We start with a 123-residue nanobody modelled against a Rieske domain-containing protein from Thermoplasmatales. None of these binders has been made or tested; both the structures and the binding effects are predictions.

The target: MTWRKILGIKALENSGNHVSINLGDGKVVFITKQNGKLYGINGICSHLKCILGNVSEDGKHVICPCHNAKFELDTGKMVEPPFIAPQTPMEKYTLETYNLREEGNFIEIEE

The starting nanobody: EVQLVESGGGVVQPGGSLRLSCAASGFTGNIFIMYWYRQAAGIERELIASILLGGYAEYVDSVKGRFTISRDNSENTMYLQMNSLRAEDTGLYYCASPGVEGNIILGGYPKYWGQGTLVTVSS

The predicted pose of the binder on its target:
Amino acid sequence: MTWRKILGIKALENSGNHVSINLGDGKVVFITKQNGKLYGINGICSHLKCILGNVSEDGKHVICPCHNAKFELDTGKMVEPPFIAPQTPMEKYTLETYNLREEGNFIEIEE
Amino acid sequence: EVQLVESGGGVVQPGGSLRLSCAASGFTGNIFIMYWYRQAAGIERELIASILLGGYAEYVDSVKGRFTISRDNSENTMYLQMNSLRAEDTGLYYCASPGVEGNIILGGYPKYWGQGTLVTVSS
């Protein structure tokens, strides 16, 4: 397992402690810092590929901007379906999560 | 300056077809993801289709099987082929793309929007 630098800590802070990062190869990670903890989750919503950008007021969920599907930050599980109700069971929409760390002035992702 | 310009809208009878285009300019590098939204009168804009740089596409259920989104990365152009059009497809169609700063993709509502192209489906 290796760690890859993906973002400066100040860039995260300047983005309001949440941001989506293009990792290359069609992958995007949504990064947020909530209550001192870093979260990394697939930044491409599993419903219609919208780029995730908002954390719920409770700091525990990410909300898809297009149809308001809601996912747990720590597990990636969909907990509220999009308002256009999909026919697929919610567990099929689970987003991959990533391990992140702060190292020096950077945030790194475990590959 | 980033610009998105739609074209190809028009008046068509139910069951007909139209092909919309979205020409993008002013972006640095390849555009990671592009969207089609539509707006019927009195309704907020609705995302209907998306396409990633690699060509992976998704659609809302109401257009699946009738609409095909595609892109030509060498021309920075996205297309929406609309077949079997229905009256409820009438609306203003927008292309959109998220803002990008280096490797950051700005989430939330897309930053860049075209002016829209009108599609009217009527007998």
């Amino acid at each position: 397992m290796t760690w890859r630098k993906i973002l400066g800590i100040k860039a995260l802070e300047n983005s309001g402690n949440h941001v989506s990062i293009n990792l290359g190869d069609g992958k995007v990670v949504f990064i947020t810092k909530q209550n001192g903890k870093l979260y990394g989750i697939n930044g491409i919503c599993s419903h219609l590929k919208c780029i995730l950008g908002n954390v719920s007021e409770d700091g525990k969920h990410v909300i898809c901007p297009c149809h308001n599907a809601k996912f747990e930050l720590d597990t990636g599980k969909m907990v509220e379906p999009p308002f256009i109700a999909p026919q697929t069971p919610m567990e099929k929409y689970t987003l991959e999560t990533y391990n992140l760390r702060e190292e020096g002035n950077f945030i790194e992702i475990e590959e | 300056e980033v610009q998105l310009v739609e074209s190809g809208g028009g008046v068509v009878q139910p069951g007909g077809s139209l092909r919309l285009s979205c020409a993008a300019s002013g972006f640095t590098g390849n555009i990671f993801i592009m969207y089609w939204y539509r707006q019927a009168a009195g309704i907020e804009r609705e995302l209907i289709a998306s396409i990633l740089l690699g060509g992976y596409a998704e659609y809302v259920d109401s257009v699946k099987g009738r609409f095909t989104i595609s892109r030509d990365n060498s021309e920075n152009t996205m297309y929406l082929q609309m077949n079997s059009l229905r009256a409820e497809d009438t609306g203003l169609y927008y292309c959109a793309s998220p803002g990008v700063e280096g490797n950051i993709i700005l989430g939330g509502y897309p930053k860049y929007w075209g002016q829209g192209t009108l599609v009217t489906v009527s007998s």

Numbering runs sequentially along each chain, not by an antibody scheme. The binder's I33 and Y35 in CDR1, framework L47, and S50 and E58 in CDR2 gather around the target loop bearing L48, K49 and C50. Binder F32 rests against target G26, V28, I44 and I51. In CDR3, N103 and I105 make backbone hydrogen bonds with a target strand at N22 and S20, and G108 makes another with target I51. Each mutant is built from, and compared with, the best design so far, which we call the parent.

Binder G107, in CDR3, only grazes target I51, L52 and G53. What does G107D do to affinity? Predicted affinity falls sharply, and the mutant cannot be placed on the target with confidence. A negative charge on so short a side chain may be hard to accommodate beside these nonpolar residues.

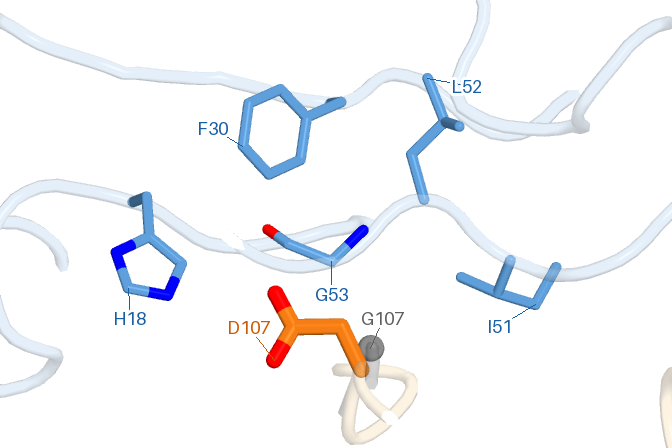
G107D with target H18, F30, I51, L52 and G53; in the close-ups the old side chain is gray, the new one orange and the target's residues blue. Here and below, any dashes link polar atoms that lie close in one sampled model; only those that persist from model to model count as bonds in the text.

Next door, binder L106 makes only slight contact with target I51. Suppose we swap in L106P: is that an upgrade? No, it is a predicted downgrade. Proline touches I51 just as lightly, so the contacts do not explain the result. Its ring restricts the backbone, perhaps in a way that suits this loop poorly.

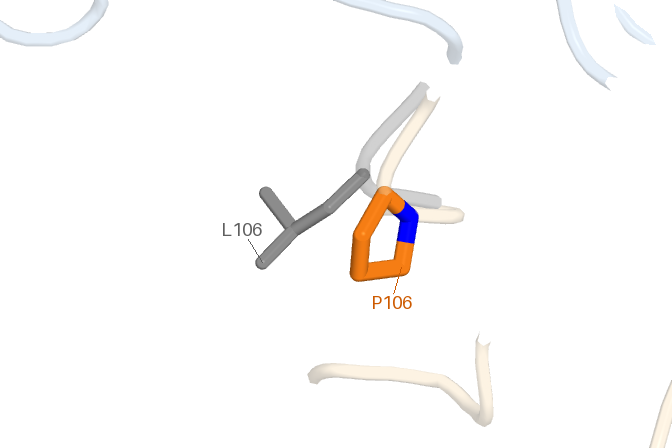
L106P, with no target residue near enough to be drawn.

Binder Y35 hydrogen-bonds to the backbone of target K49 and leans on C50. Would Y35S be a gain or a loss? A large predicted loss, with no reliable pose. Serine keeps a hydroxyl, but probably cannot reach the same backbone without the ring, and it offers far less surface for packing.

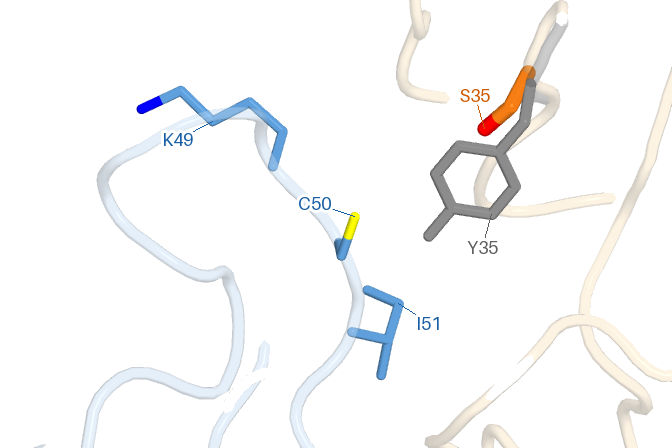
Y35S beside target K49, C50 and I51.

Binder I33 lies against target K49. Weaker or stronger: the binder with I33D? Much weaker, by prediction, and no convincing complex emerges. An acid beside a lysine sounds attractive, but much of a lysine is hydrocarbon. Isoleucine probably supplies a fitted nonpolar surface that aspartate cannot replace.

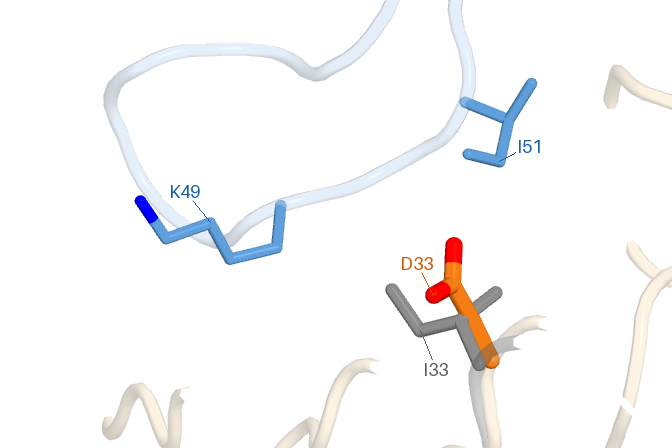
I33D laid onto the parent's pose, with target K49 and I51.

Binder E58 sits against target L48 and K49. Is E58D an upgrade over the parent? Yes, it is a predicted upgrade, and we carry it forward. D58 keeps both contacts and forms a salt bridge with K49, while binder S50 and L52 also close against that lysine. The charge is unchanged, so the likely benefit is geometric: a side chain one carbon shorter seems to put the carboxylate where the lysine can meet it.

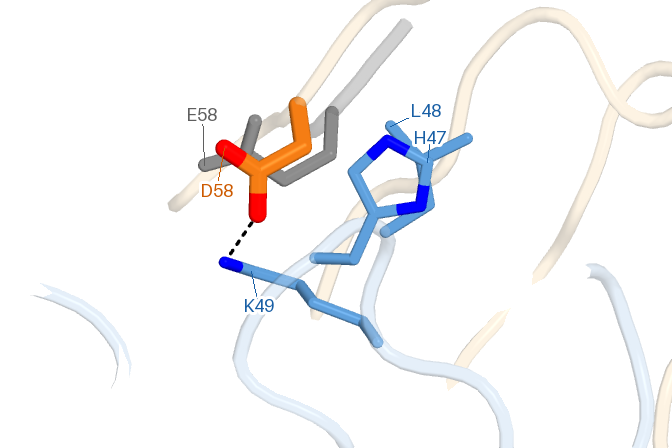
E58D with target H47, L48 and K49.

Return to binder G107 and its glancing contact with target I51, L52 and G53. How would you characterise binding with G107Q? It is predicted to improve, and E58D/G107Q becomes the parent. Glutamine settles against those residues and hydrogen-bonds to target N54. Some contacts elsewhere go, including the backbone bond from binder G108 to target I51. There is evidently room for a side chain here, and glutamine, longer than aspartate and uncharged, may be able to cross the nonpolar patch to a polar partner.

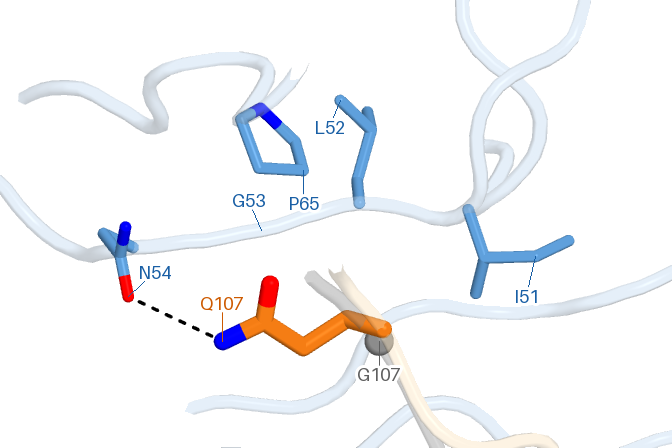
G107Q with target I51, L52, G53, N54 and P65.

Binder I33 still rests on target K49. What effect does its isomer, in I33L, have on affinity? Computed affinity decreases greatly. Leucine only brushes target K49 and I51. Binder F32 shifts from target G26 and I44 to I51, and binder S50 loses its hydrogen bond to target L48, though CDR3 gains hydrogen bonds. Being hydrophobic is apparently not enough; isoleucine's branch near the backbone may be what makes it fit.

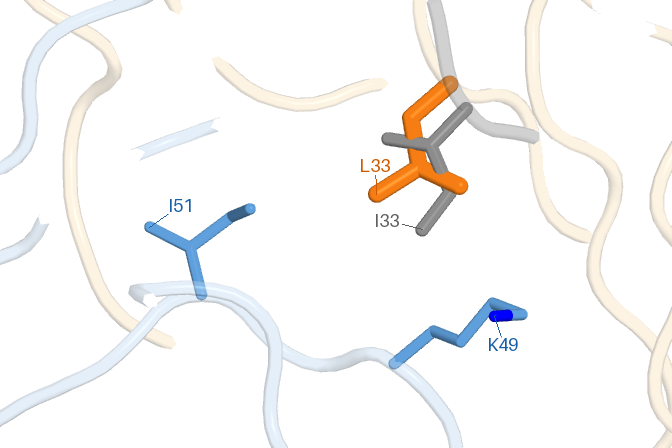
I33L beside target K49 and I51.

Binder Y59, in CDR2, scarcely reaches target L48. Suppose we put in Y59D: would that be an upgrade? No, the prediction is more of a wash, and the parent stays. Aspartate's contact with L48 is equally faint, suggesting that this side chain contributes little to the interface.

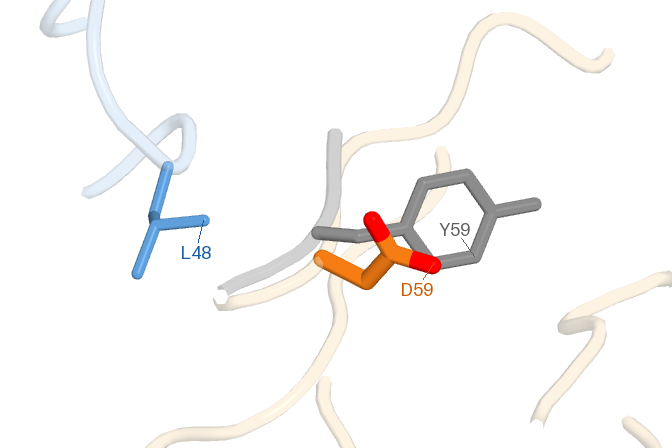
Y59D with target L48.

Binder D58 touches target L48 and makes its salt bridge with K49. Would D58F be a gain or a loss? A heavy loss is predicted, and the mutant has no dependable pose. Phenylalanine cannot pair with the lysine's charge, and its ring may also crowd the loop.

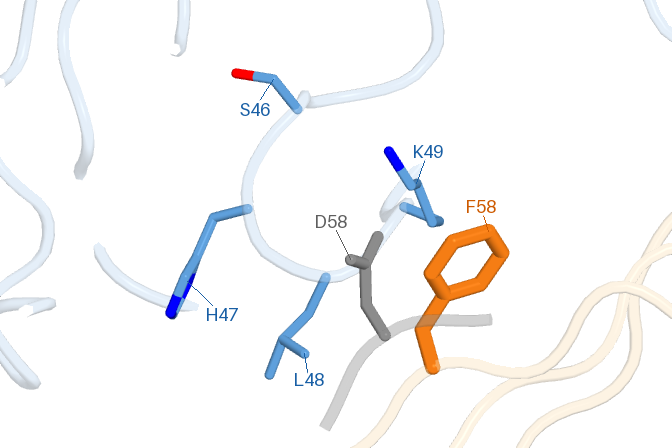
D58F with target S46, H47, L48 and K49.

Now replace that same salt-bridging aspartate with something closer in size. Weaker or stronger: the binder with D58V? Far weaker, as modelled. Valine still contacts target L48 and K49, but the salt bridge is gone, and binder Y35 and L52 no longer pack against K49. Taken with glutamate and phenylalanine, this suggests that position 58 needs both a short reach and a negative charge.

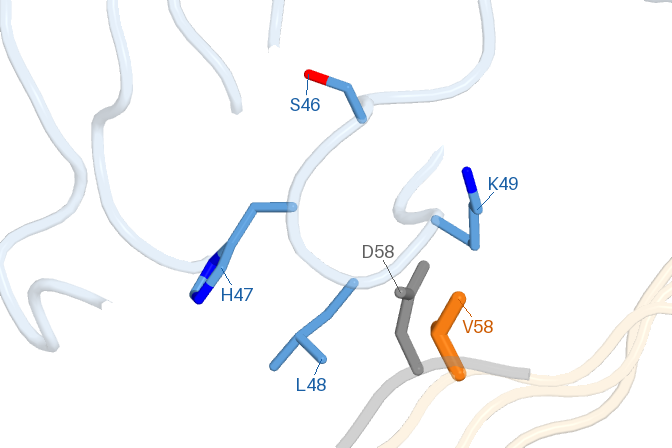
D58V with target S46, H47, L48 and K49.

In this parent, binder Y35 lies against target K49 and hydrogen-bonds to its backbone. Is Y35E an upgrade? No, it is a steep predicted downgrade, leaving no trustworthy pose. A further acid near the lysine does not appear to make up for the ring and the hydroxyl it holds in place, which agrees with the serine result.

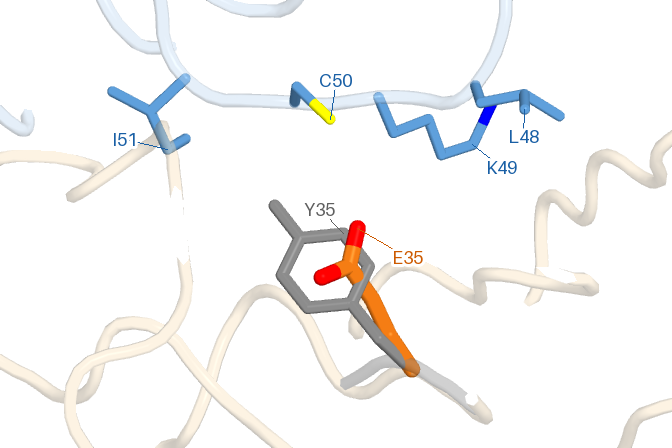
Y35E laid onto the parent's pose, with target L48, K49, C50 and I51.

Binder N103 hydrogen-bonds to the backbone of target I6, touches I21, and pairs backbone to backbone with N22. How would you describe binding after N103S? Essentially unchanged in the prediction, so we keep asparagine. Serine gives up I6 and I21 but retains the bond to N22, and binder G108 regains its bond to target I51. The backbone pairing may matter more here than the side chain.

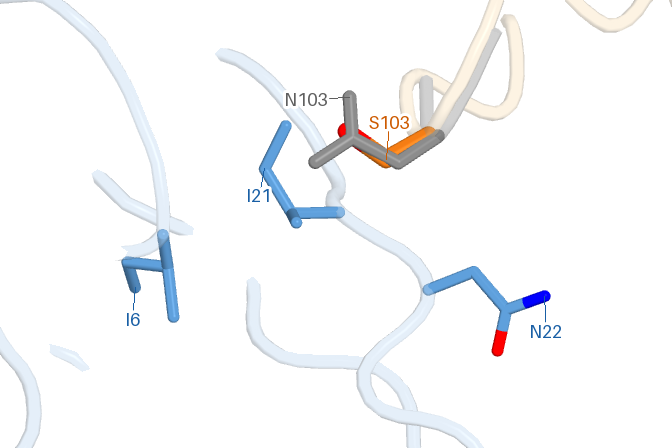
N103S with target I6, I21 and N22.

Binder G108 lightly touches target I51 and P65. How does G108V affect affinity? Predicted affinity drops a long way, and where the mutant sits is uncertain. Light contact need not mean spare room: valine may collide with the target, or disfavor a backbone shape that glycine adopts easily.

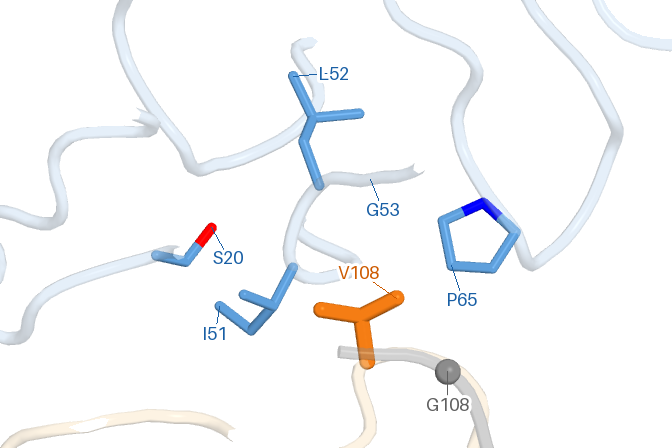
G108V with target S20, I51, L52, G53 and P65.

Binder F32 presses against target G26, V28 and I44. Suppose we swap in F32L: is that an upgrade? Yes, a predicted upgrade, and the parent is now F32L/E58D/G107Q. Leucine keeps only the G26 contact, and binder I104 leaves target I21. However, binder Y35 regains target C50, and Q107 adds hydrogen bonds to target H18 and the backbone of G53. The local contacts do not explain the gain; perhaps the smaller side chain lets the rest of the binder seat better.

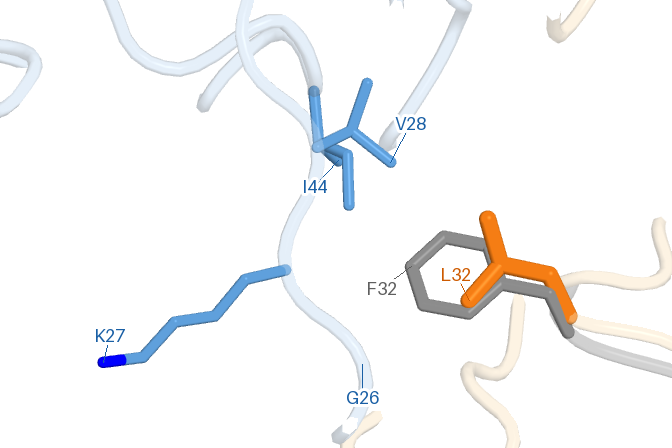
F32L with target G26, K27, V28 and I44.

The binder's own L52, in CDR2, contacts target I44 and K49. Would L52N be a gain or a loss? Neither, by prediction, and leucine stays. Asparagine holds on to K49 but leaves I44, which binder I33 picks up. Other contacts shuffle too, with binder Q107 losing its bond to target H18, and the changes may roughly cancel.

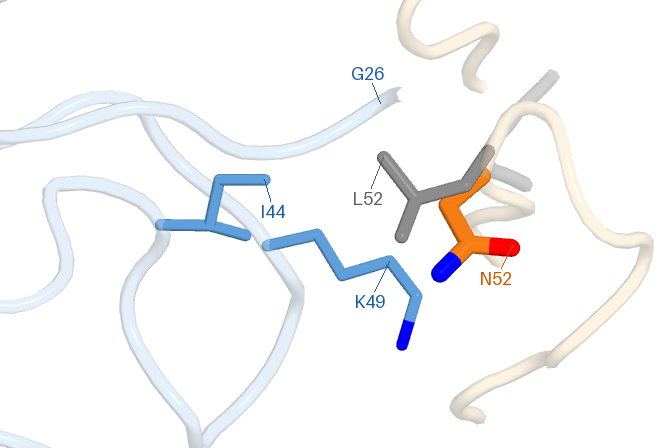
Binder L52N with target G26, I44 and K49.

Binder S50 hydrogen-bonds to the backbone of target L48 and nestles against K49. Weaker or stronger: the binder with S50L? Much weaker in the prediction, with no credible pose, so the parent stands. Leucine has no hydroxyl to make that bond, and is probably too bulky for a spot so close to the target's backbone.

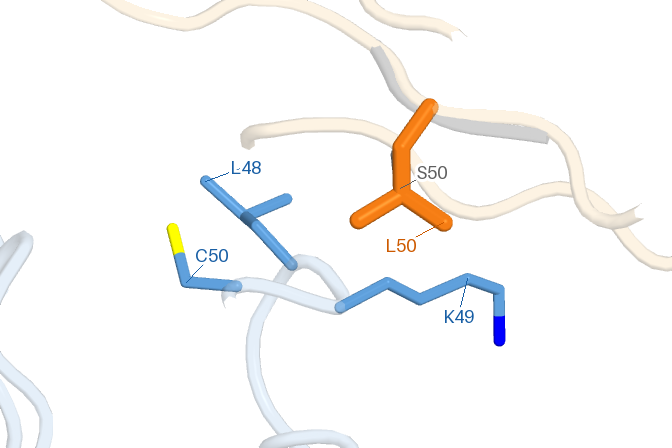
S50L laid onto the parent's pose, with target L48, K49 and C50.

The best design overall is therefore F32L/E58D/G107Q, which has a confidently modelled interface and is predicted to bind far better than the starting nanobody.

Its sequence: EVQLVESGGGVVQPGGSLRLSCAASGFTGNILIMYWYRQAAGIERELIASILLGGYADYVDSVKGRFTISRDNSENTMYLQMNSLRAEDTGLYYCASPGVEGNIILQGYPKYWGQGTLVTVSS

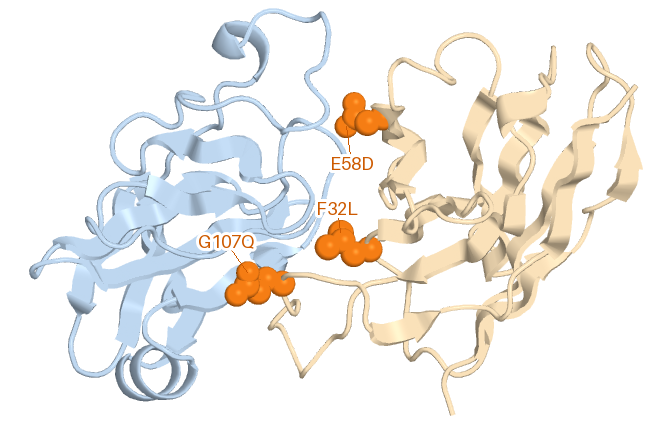
The whole final complex, with the target pale blue, the binder pale orange and the side chains of F32L/E58D/G107Q as orange spheres.

So what does this target want from a binder? The predictions favor a close fit around target L48 and K49, with each binder position supplying something different: isoleucine at 33 for shaped nonpolar packing, tyrosine at 35 and a small serine at 50 for hydrogen bonds to the loop's backbone, and aspartate at 58 for the salt bridge.

In CDR3, they favor backbone pairing from binder 103 and 105 to target N22 and S20, glycine at 108, and a long, neutral, polar glutamine at 107 that lies across target I51, L52 and G53 and reaches H18 and N54. At binder position 32, leucine is preferred to phenylalanine, while binder positions 52, 59 and 103 each tolerate the one substitution tried.

The predictions argue against acids at 33, 35 or 107, hydrophobic replacements for the acid at 58, added bulk at 50 or 108, and proline at 106. They also disfavor keeping a residue's chemistry while changing its shape at 33 or 35, as leucine and serine do. Around target K49, where a group is held seems to count as much as what kind of group it is.